The binder covered a mostly helical surface on the bacteriocin immunity protein from Lactiplantibacillus. Alanine, leucine, isoleucine and methionine side chains lay there among polar groups, acidic aspartates and basic lysines. The binder was a 63-residue minibinder with two helices.

Target sequence: MTTTAADLLQAIDTAYNDAEIQAEPELKERLMTAAKQLGDKKDYHKVAAELSQALKYWGMAHLHGPKALDAVYEATIEASRGLAYQKPYSTPKKA

Starting binder sequence: SAARLAELKGLLEFNQIAFAIFAEQLDELLRAGAPRGEIEKTRGMVESTGRRIERLERQIAAQ

Computed backbone of the complex, before any changes:
Amino acid sequence: MTTTAADLLQAIDTAYNDAEIQAEPELKERLMTAAKQLGDKKDYHKVAAELSQALKYWGMAHLHGPKALDAVYEATIEASRGLAYQKPYSTPKKA
Amino acid sequence: SAARLAELKGLLEFNQIAFAIFAEQLDELLRAGAPRGEIEKTRGMVESTGRRIERLERQIAAQ
């Protein structure tokens, strides 16, 4: 597991324990699902991309979301950046 | 209150799952000889979730 995957799980853990997010059943379910997928060894880049999409759609439906969502959203964006360039940089070019 | 107790139990359940996942990750990093920075970061997460579990258990017991 890379440091980025650990950062993603830490952000999910922090968000899940936030009082405002605890008041939102859909967010709790999405965060719990993402954590379980990481525990099942699923590709954390894909977990991050799927969680990022779910959080984006939730935020579009709610003008003022919990601040803890910002941190986990940033972590999902960071973790999802690796989908095109699996580490290390051995692939000549994406195209 | 019943709502508060349910909230605490949900938090406890999540932290128990996170603790188990972080602990398994730490064990895998140790077996793989991962960089010390990754090991120590993961160890910190195990310790912090463990402390949160202990706090939540005390809060539930006080209800």

All structures and binding outcomes here were computed, and none was measured. Each mutant was made from and compared with the baseline, the best design up to that point, and its changes were kept only if it ranked higher. Changes always refer to the binder.

F22Q and M45N on the binder left predicted binding about level with the starting baseline. Binder Phe22 had rested against target Leu9, which glutamine only grazed, and Asn45 lost methionine's contact with target Gln10. The salt bridge from binder Lys41 to target Asp7 also disappeared. The contacts did not explain why these losses cost so little.

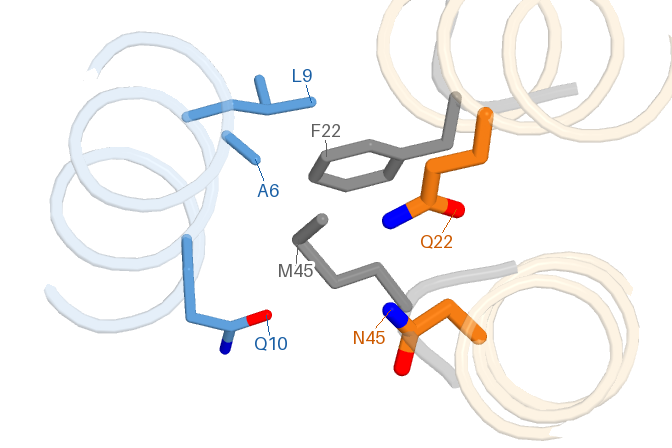
F22Q and M45N near target Ala6, Leu9 and Gln10, with old side chains gray, new ones orange and target residues blue. Dashes in these pictures mark polar contacts in a single prediction; the text goes by what most predictions agree on, which may be fewer bonds.

E7Q and K41R made predicted binding stronger, and this mutant became the baseline. On the first helix, Glu7 had lacked a steady partner, whereas Gln7 hydrogen-bonded to target Gln22. On the second, Arg41 kept the salt bridge to target Asp7 but gave up packing against target Thr3. Either the new hydrogen bond or arginine's broader charged group could have helped.

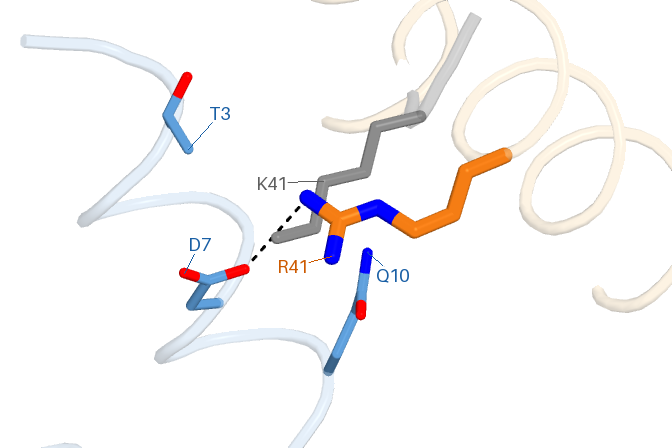
K41R beside target Thr3, Asp7 and Gln10.

In the Q7H and E38F mutant, modelled recognition of the target was poorer than in the baseline. Binder Gln7 and Glu38 had hydrogen-bonded to target Gln22 and Thr3, respectively, and the new rings merely leaned on those residues. Packing was probably a poor substitute for hydrogen bonding at such polar sites.

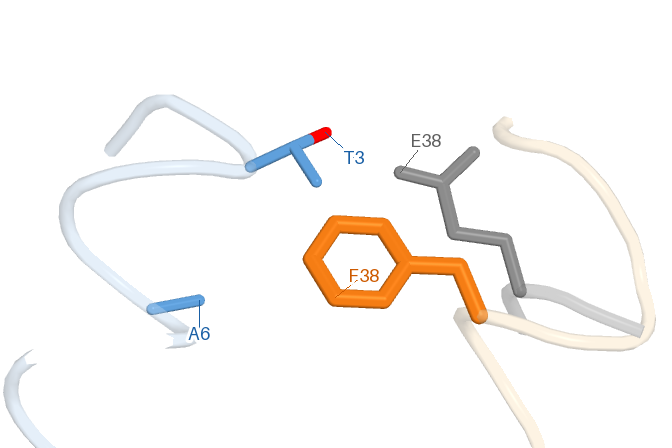
E38F beside target Thr3 and Ala6.

L11R and R52K on the binder lowered predicted binding. Leu11 had lain against target Tyr16, Asn17 and Gln22, and arginine lost the Asn17 contact. Lys52 preserved arginine's salt bridge to target Asp13, so suspicion fell more on replacing a compact nonpolar leucine with a long charged side chain.

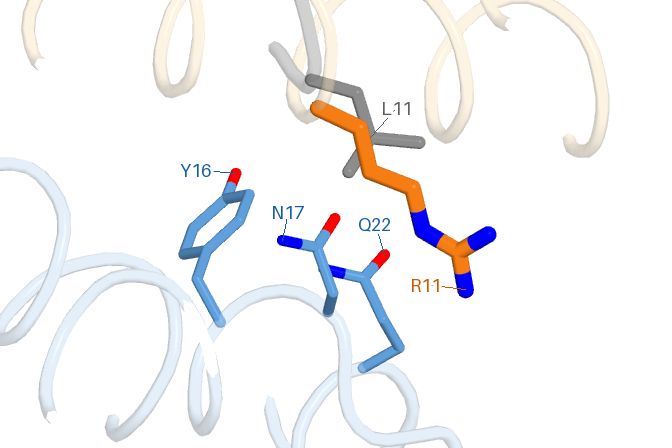
L11R beside target Tyr16, Asn17 and Gln22.

I21Y and F22M made computed binding weaker. Ile21 had fitted against target Leu9, Leu38 and Gly39, and tyrosine exchanged Gly39 for target Ala5. Met22 retained phenylalanine's contacts with target Leu9 and Gln10. Glycine lets a neighbouring helix approach closely, and isoleucine may have suited that spot better than a bulky ring.

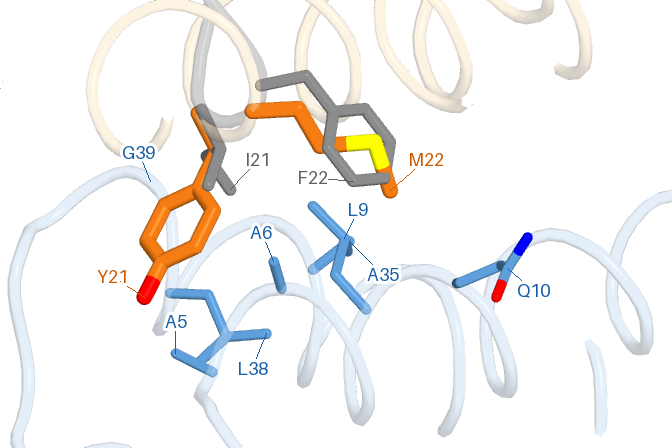
I21Y and F22M among target Ala5, Leu9, Gln10, Leu38 and Gly39.

In the N15L and Q25M mutant, predicted recognition improved, and both changes entered the baseline. Gln25 had touched target Ala6, while Met25 covered both Ala5 and Ala6, plausibly a better match for their methyl groups. Asn15 had skimmed target Asp13 and Asn17, and Leu15 skimmed only Asp13. The two contributions could not be separated.

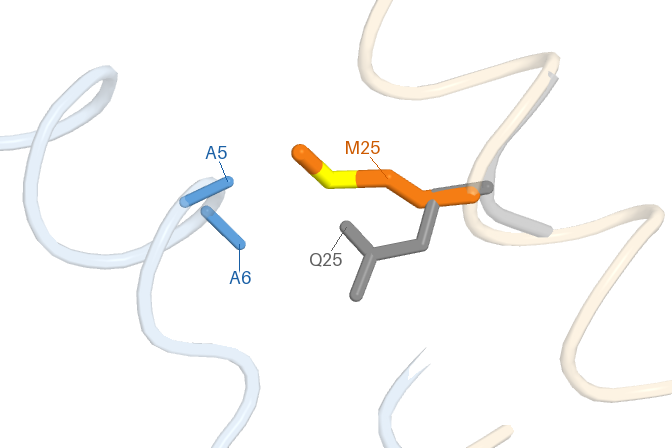
Q25M beside target Ala5 and Ala6, with the old binder laid onto the new pose.

L11P and E28F on the binder sent predicted binding far below the baseline, and no reliable bound arrangement emerged. Leu11 had contacted target Tyr16, Asn17 and Gln22, and Glu28 had formed a salt bridge with target Lys41. Proline lacks a backbone amide hydrogen and may have disrupted the first helix, while phenylalanine could not pair with a charge.

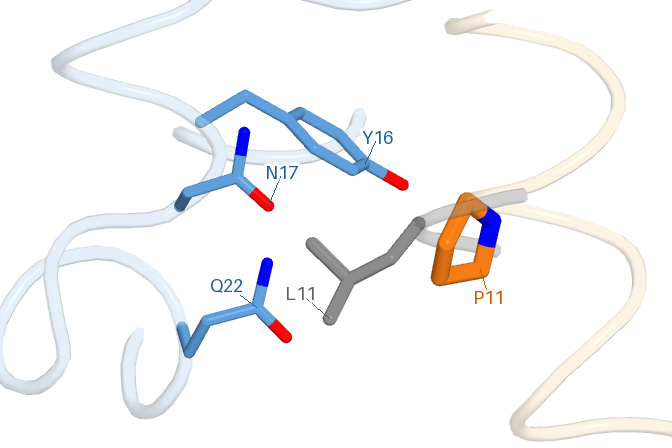
L11P beside target Tyr16, Asn17 and Gln22.

F14Y and R52P made expected binding much weaker, leaving the binder's placement uncertain. Phe14 had nestled among target Ile12, Asp13, Tyr16, Met32 and Ala35, and Arg52 had paired with Asp13. Burying a hydroxyl may have been costly, but proline both removed a charge and threatened the second helix, so tyrosine could not be judged alone.

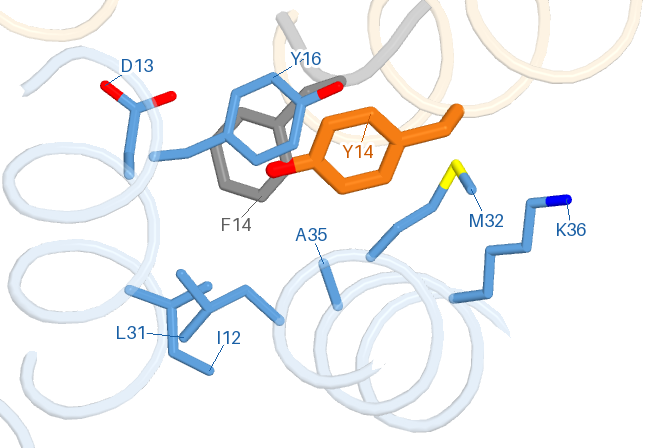
F14Y among target Ile12, Asp13, Tyr16, Met32 and Ala35.

In the F14Q and M25V mutant, predicted recognition was far poorer, with no dependable model of the complex. Glutamine offered a polar amide to the largely nonpolar pocket that had held Phe14. Valine, shorter than methionine and less comfortable in helices, may also have failed to reach target Ala5 and Ala6.

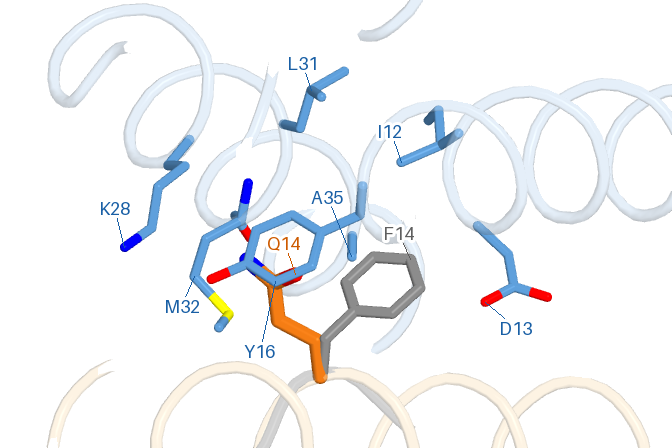
F14Q laid onto the earlier design's pose, near target Ile12, Tyr16, Met32 and Ala35.

E38A and Q63A on the binder left computed binding essentially flat, so the baseline stood. Neither position, one in the second helix and one at the chain's end, held a steady target contact before or after. Trimming them apparently removed little that the interface used.

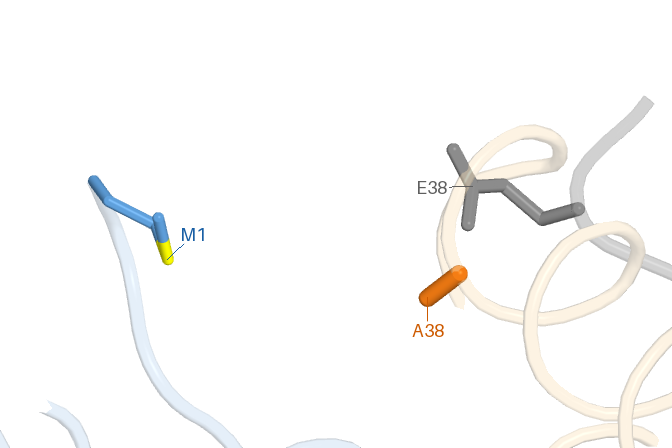
E38A shown with target Met1.

F14K and E24R made predicted binding far weaker, and the binder could not be placed with confidence. Lysine brought a charge to the position where Phe14 had met nonpolar target side chains. Arginine reversed the charge of Glu24, which had formed a salt bridge with target Lys41. Charge burial and repulsion were both plausible penalties.

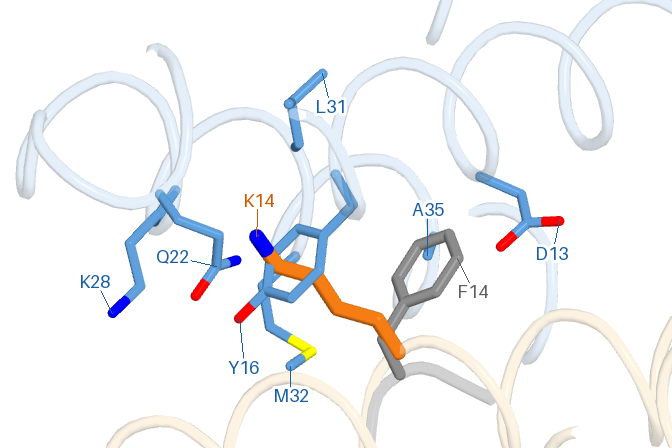
F14K laid onto the earlier design's pose, near target Asp13, Tyr16, Met32 and Ala35.

In the L11Q and P35W mutant, modelled recognition was poorer than in the baseline. Gln11 only brushed target Tyr16, Asn17 and Gln22, where leucine had packed. In the binder's loop, Trp35 lost proline's contact with target Tyr89. New contacts from binder Met25 and Glu28 to target Met1 apparently did not compensate.

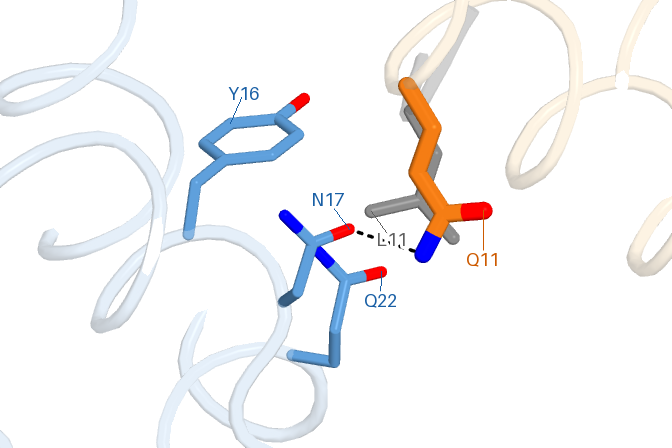
L11Q beside target Tyr16, Asn17 and Gln22.

L15N and M45L on the binder brought predicted binding down. The restored Asn15 hydrogen-bonded to target Asn17, whereas leucine had hardly reached the target. Leu45 kept methionine's contact with target Gln10, to which binder Arg41 added a hydrogen bond. These contacts did not account for the decline, a reminder that extra hydrogen bonds need not improve a design.

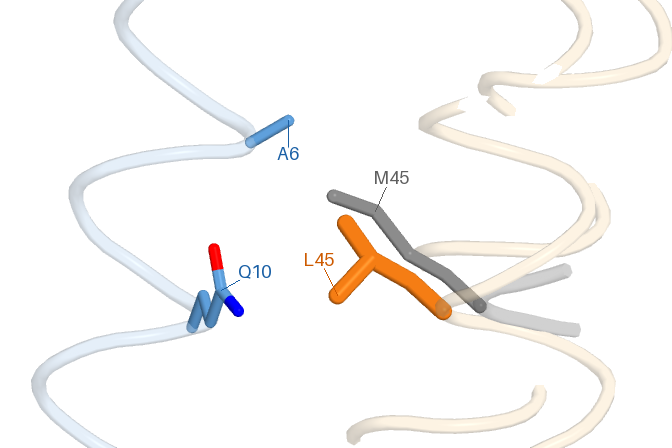
M45L beside target Ala6 and Gln10.

F14R and R41K made computed binding much weaker, and no trustworthy pose was found. Arg41 had bonded to target Thr3 and Asp7, but lysine had paired with Asp7 in the starting design too. The likelier cause was therefore a charged arginine replacing the phenyl ring between target Tyr16 and Met32.

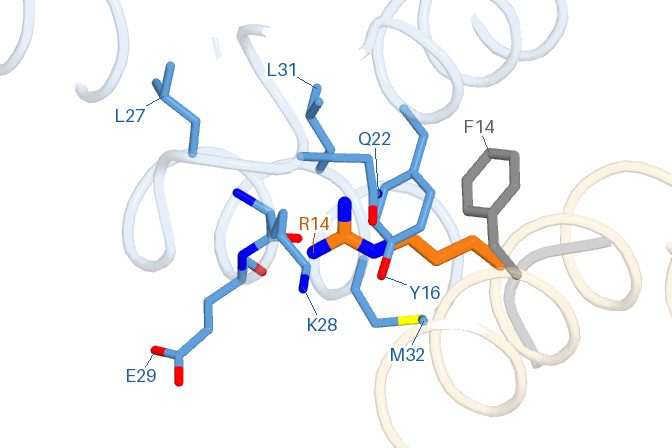
F14R laid onto the earlier design's pose, near target Tyr16, Leu31 and Met32.

In the F22W and E57K mutant, predicted recognition was greatly improved, and it became the baseline. Trp22 met the same target residues as phenylalanine, Ala6, Leu9 and Gln10, and binder Arg41 gained a hydrogen bond to Gln10. Position 57 had no steady target contact in either form. The larger indole probably covered the patch more fully, although the charge reversal might also have contributed.

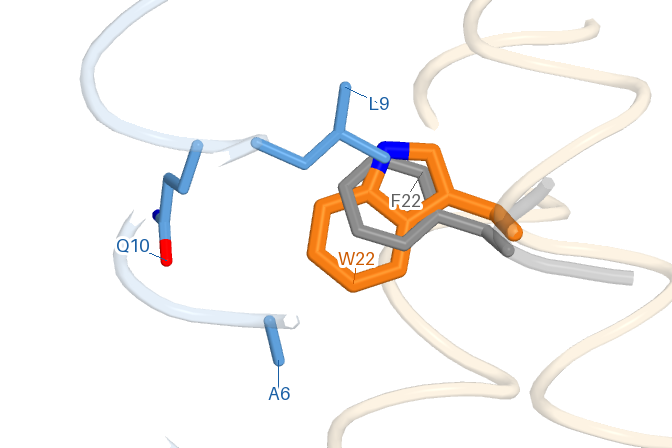
F22W beside target Ala6, Leu9 and Gln10.

E13F and I21L on the binder reduced predicted binding sharply. Phe13 lay against target Met32 and Lys36 but could not keep glutamate's salt bridge to Lys36. Leu21 retained target Leu9 and Leu38 and lost Gly39, as tyrosine had. The missing charge pair, the altered branching or both could have been responsible.

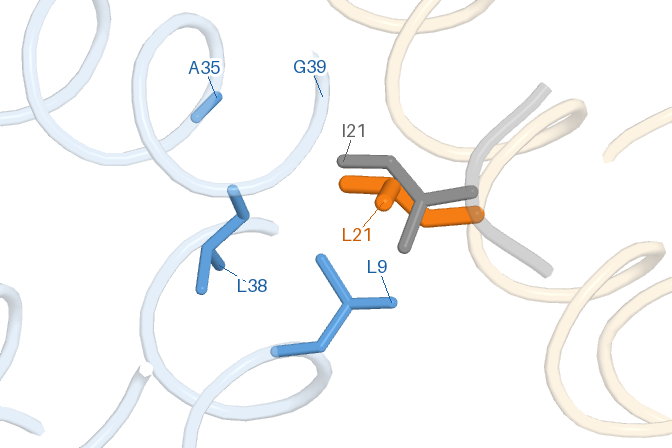
I21L among target Leu9, Ala35, Leu38 and Gly39.

Q7Y and F14I made modelled binding far weaker, and the binder shifted on the target. Tyr7 traded glutamine's hydrogen bond to target Gln22 for one to Asn17 and packed against target Tyr16 and Gln22. Ile14 lost phenylalanine's reach to target Ile12 and Ala35. Binder Trp22 left target Leu9 and Gln10, and binder Ile21 left target Gly39. Nonpolar character alone seemed insufficient at position 14.

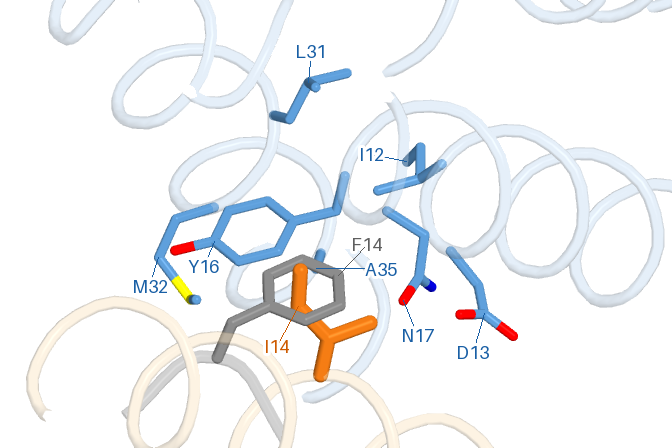
F14I among target Ile12, Asp13, Tyr16, Met32 and Ala35.

In the L11H and E38H mutant, predicted recognition was much poorer than in the baseline. His11 stayed against target Tyr16 and replaced leucine's packing against target Asn17 with a hydrogen bond. His38 lost only glancing contacts with target Thr2 and Thr3. A preference for leucine at position 11 fitted the earlier mutants, though the contacts hardly explained so large a drop.

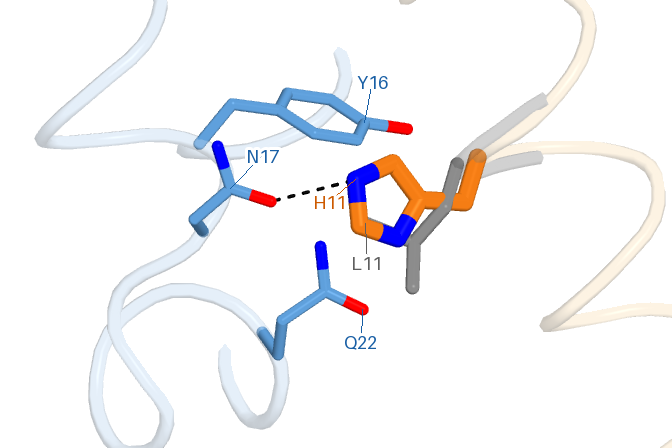
L11H beside target Tyr16, Asn17 and Gln22.

L15Y and E28M on the binder lowered expected binding. Where Leu15 had only grazed the target, Tyr15 hydrogen-bonded to target Asn17, while binder Leu11 lost its contact with that residue. Met28 gave up glutamate's faint contact with target Lys41. The tyrosine may have gained its bond at the expense of neighbouring packing.

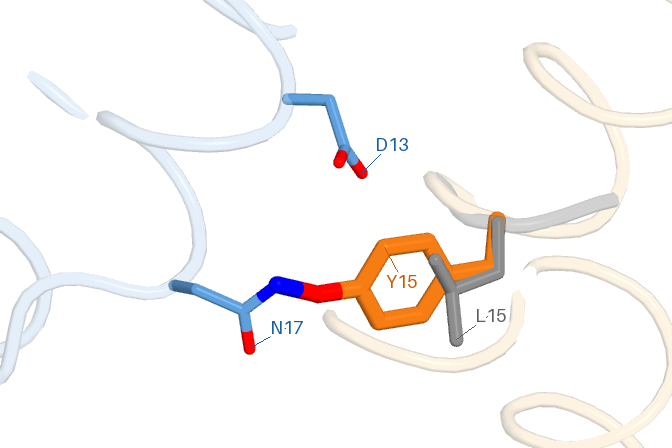
L15Y beside target Asp13 and Asn17.

The best design overall carried E7Q, N15L, F22W, Q25M, K41R and E57K. Its predicted binding was far better than that of the start, and its interface was modelled with confidence.

Final binder sequence: SAARLAQLKGLLEFLQIAFAIWAEMLDELLRAGAPRGEIERTRGMVESTGRRIERLKRQIAAQ

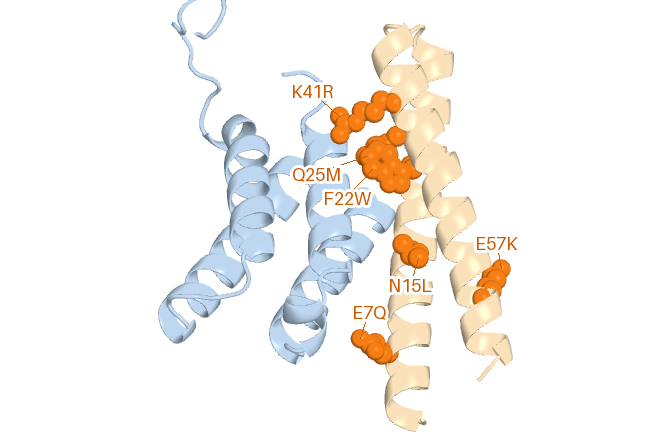
The final complex, with the target pale blue, the binder pale orange and side chains that differ from the start as orange spheres.

Taken together, the predictions favored a nonpolar face on the binder's first helix. Phe14 filled the pocket around target Ile12, Tyr16, Met32 and Ala35, with Leu11 against target Tyr16 and Asn17, and Ile17, which was never varied, against target Ala35 and Lys36. Further along, branched Ile21 reached target Gly39, broad Trp22 covered target Ala6, Leu9 and Gln10, and flexible Met25 lay over target Ala5 and Ala6. Around this face, the favored design supplied complementary polar partners: Gln7 for target Gln22, Glu13 and Glu24 for target Lys36 and Lys41, and Arg41 and Arg52 for target Asp7 and Asp13.

Because changes came in pairs, each single-position preference remained an inference. The predictions argued most consistently against replacing binder Phe14, Leu11 or Ile21. They also disfavored mutants that put proline in a helix or removed the negative charge at binder position 13 or 24, and they gave no reason to sacrifice close packing for a hydrogen bond to target Asn17.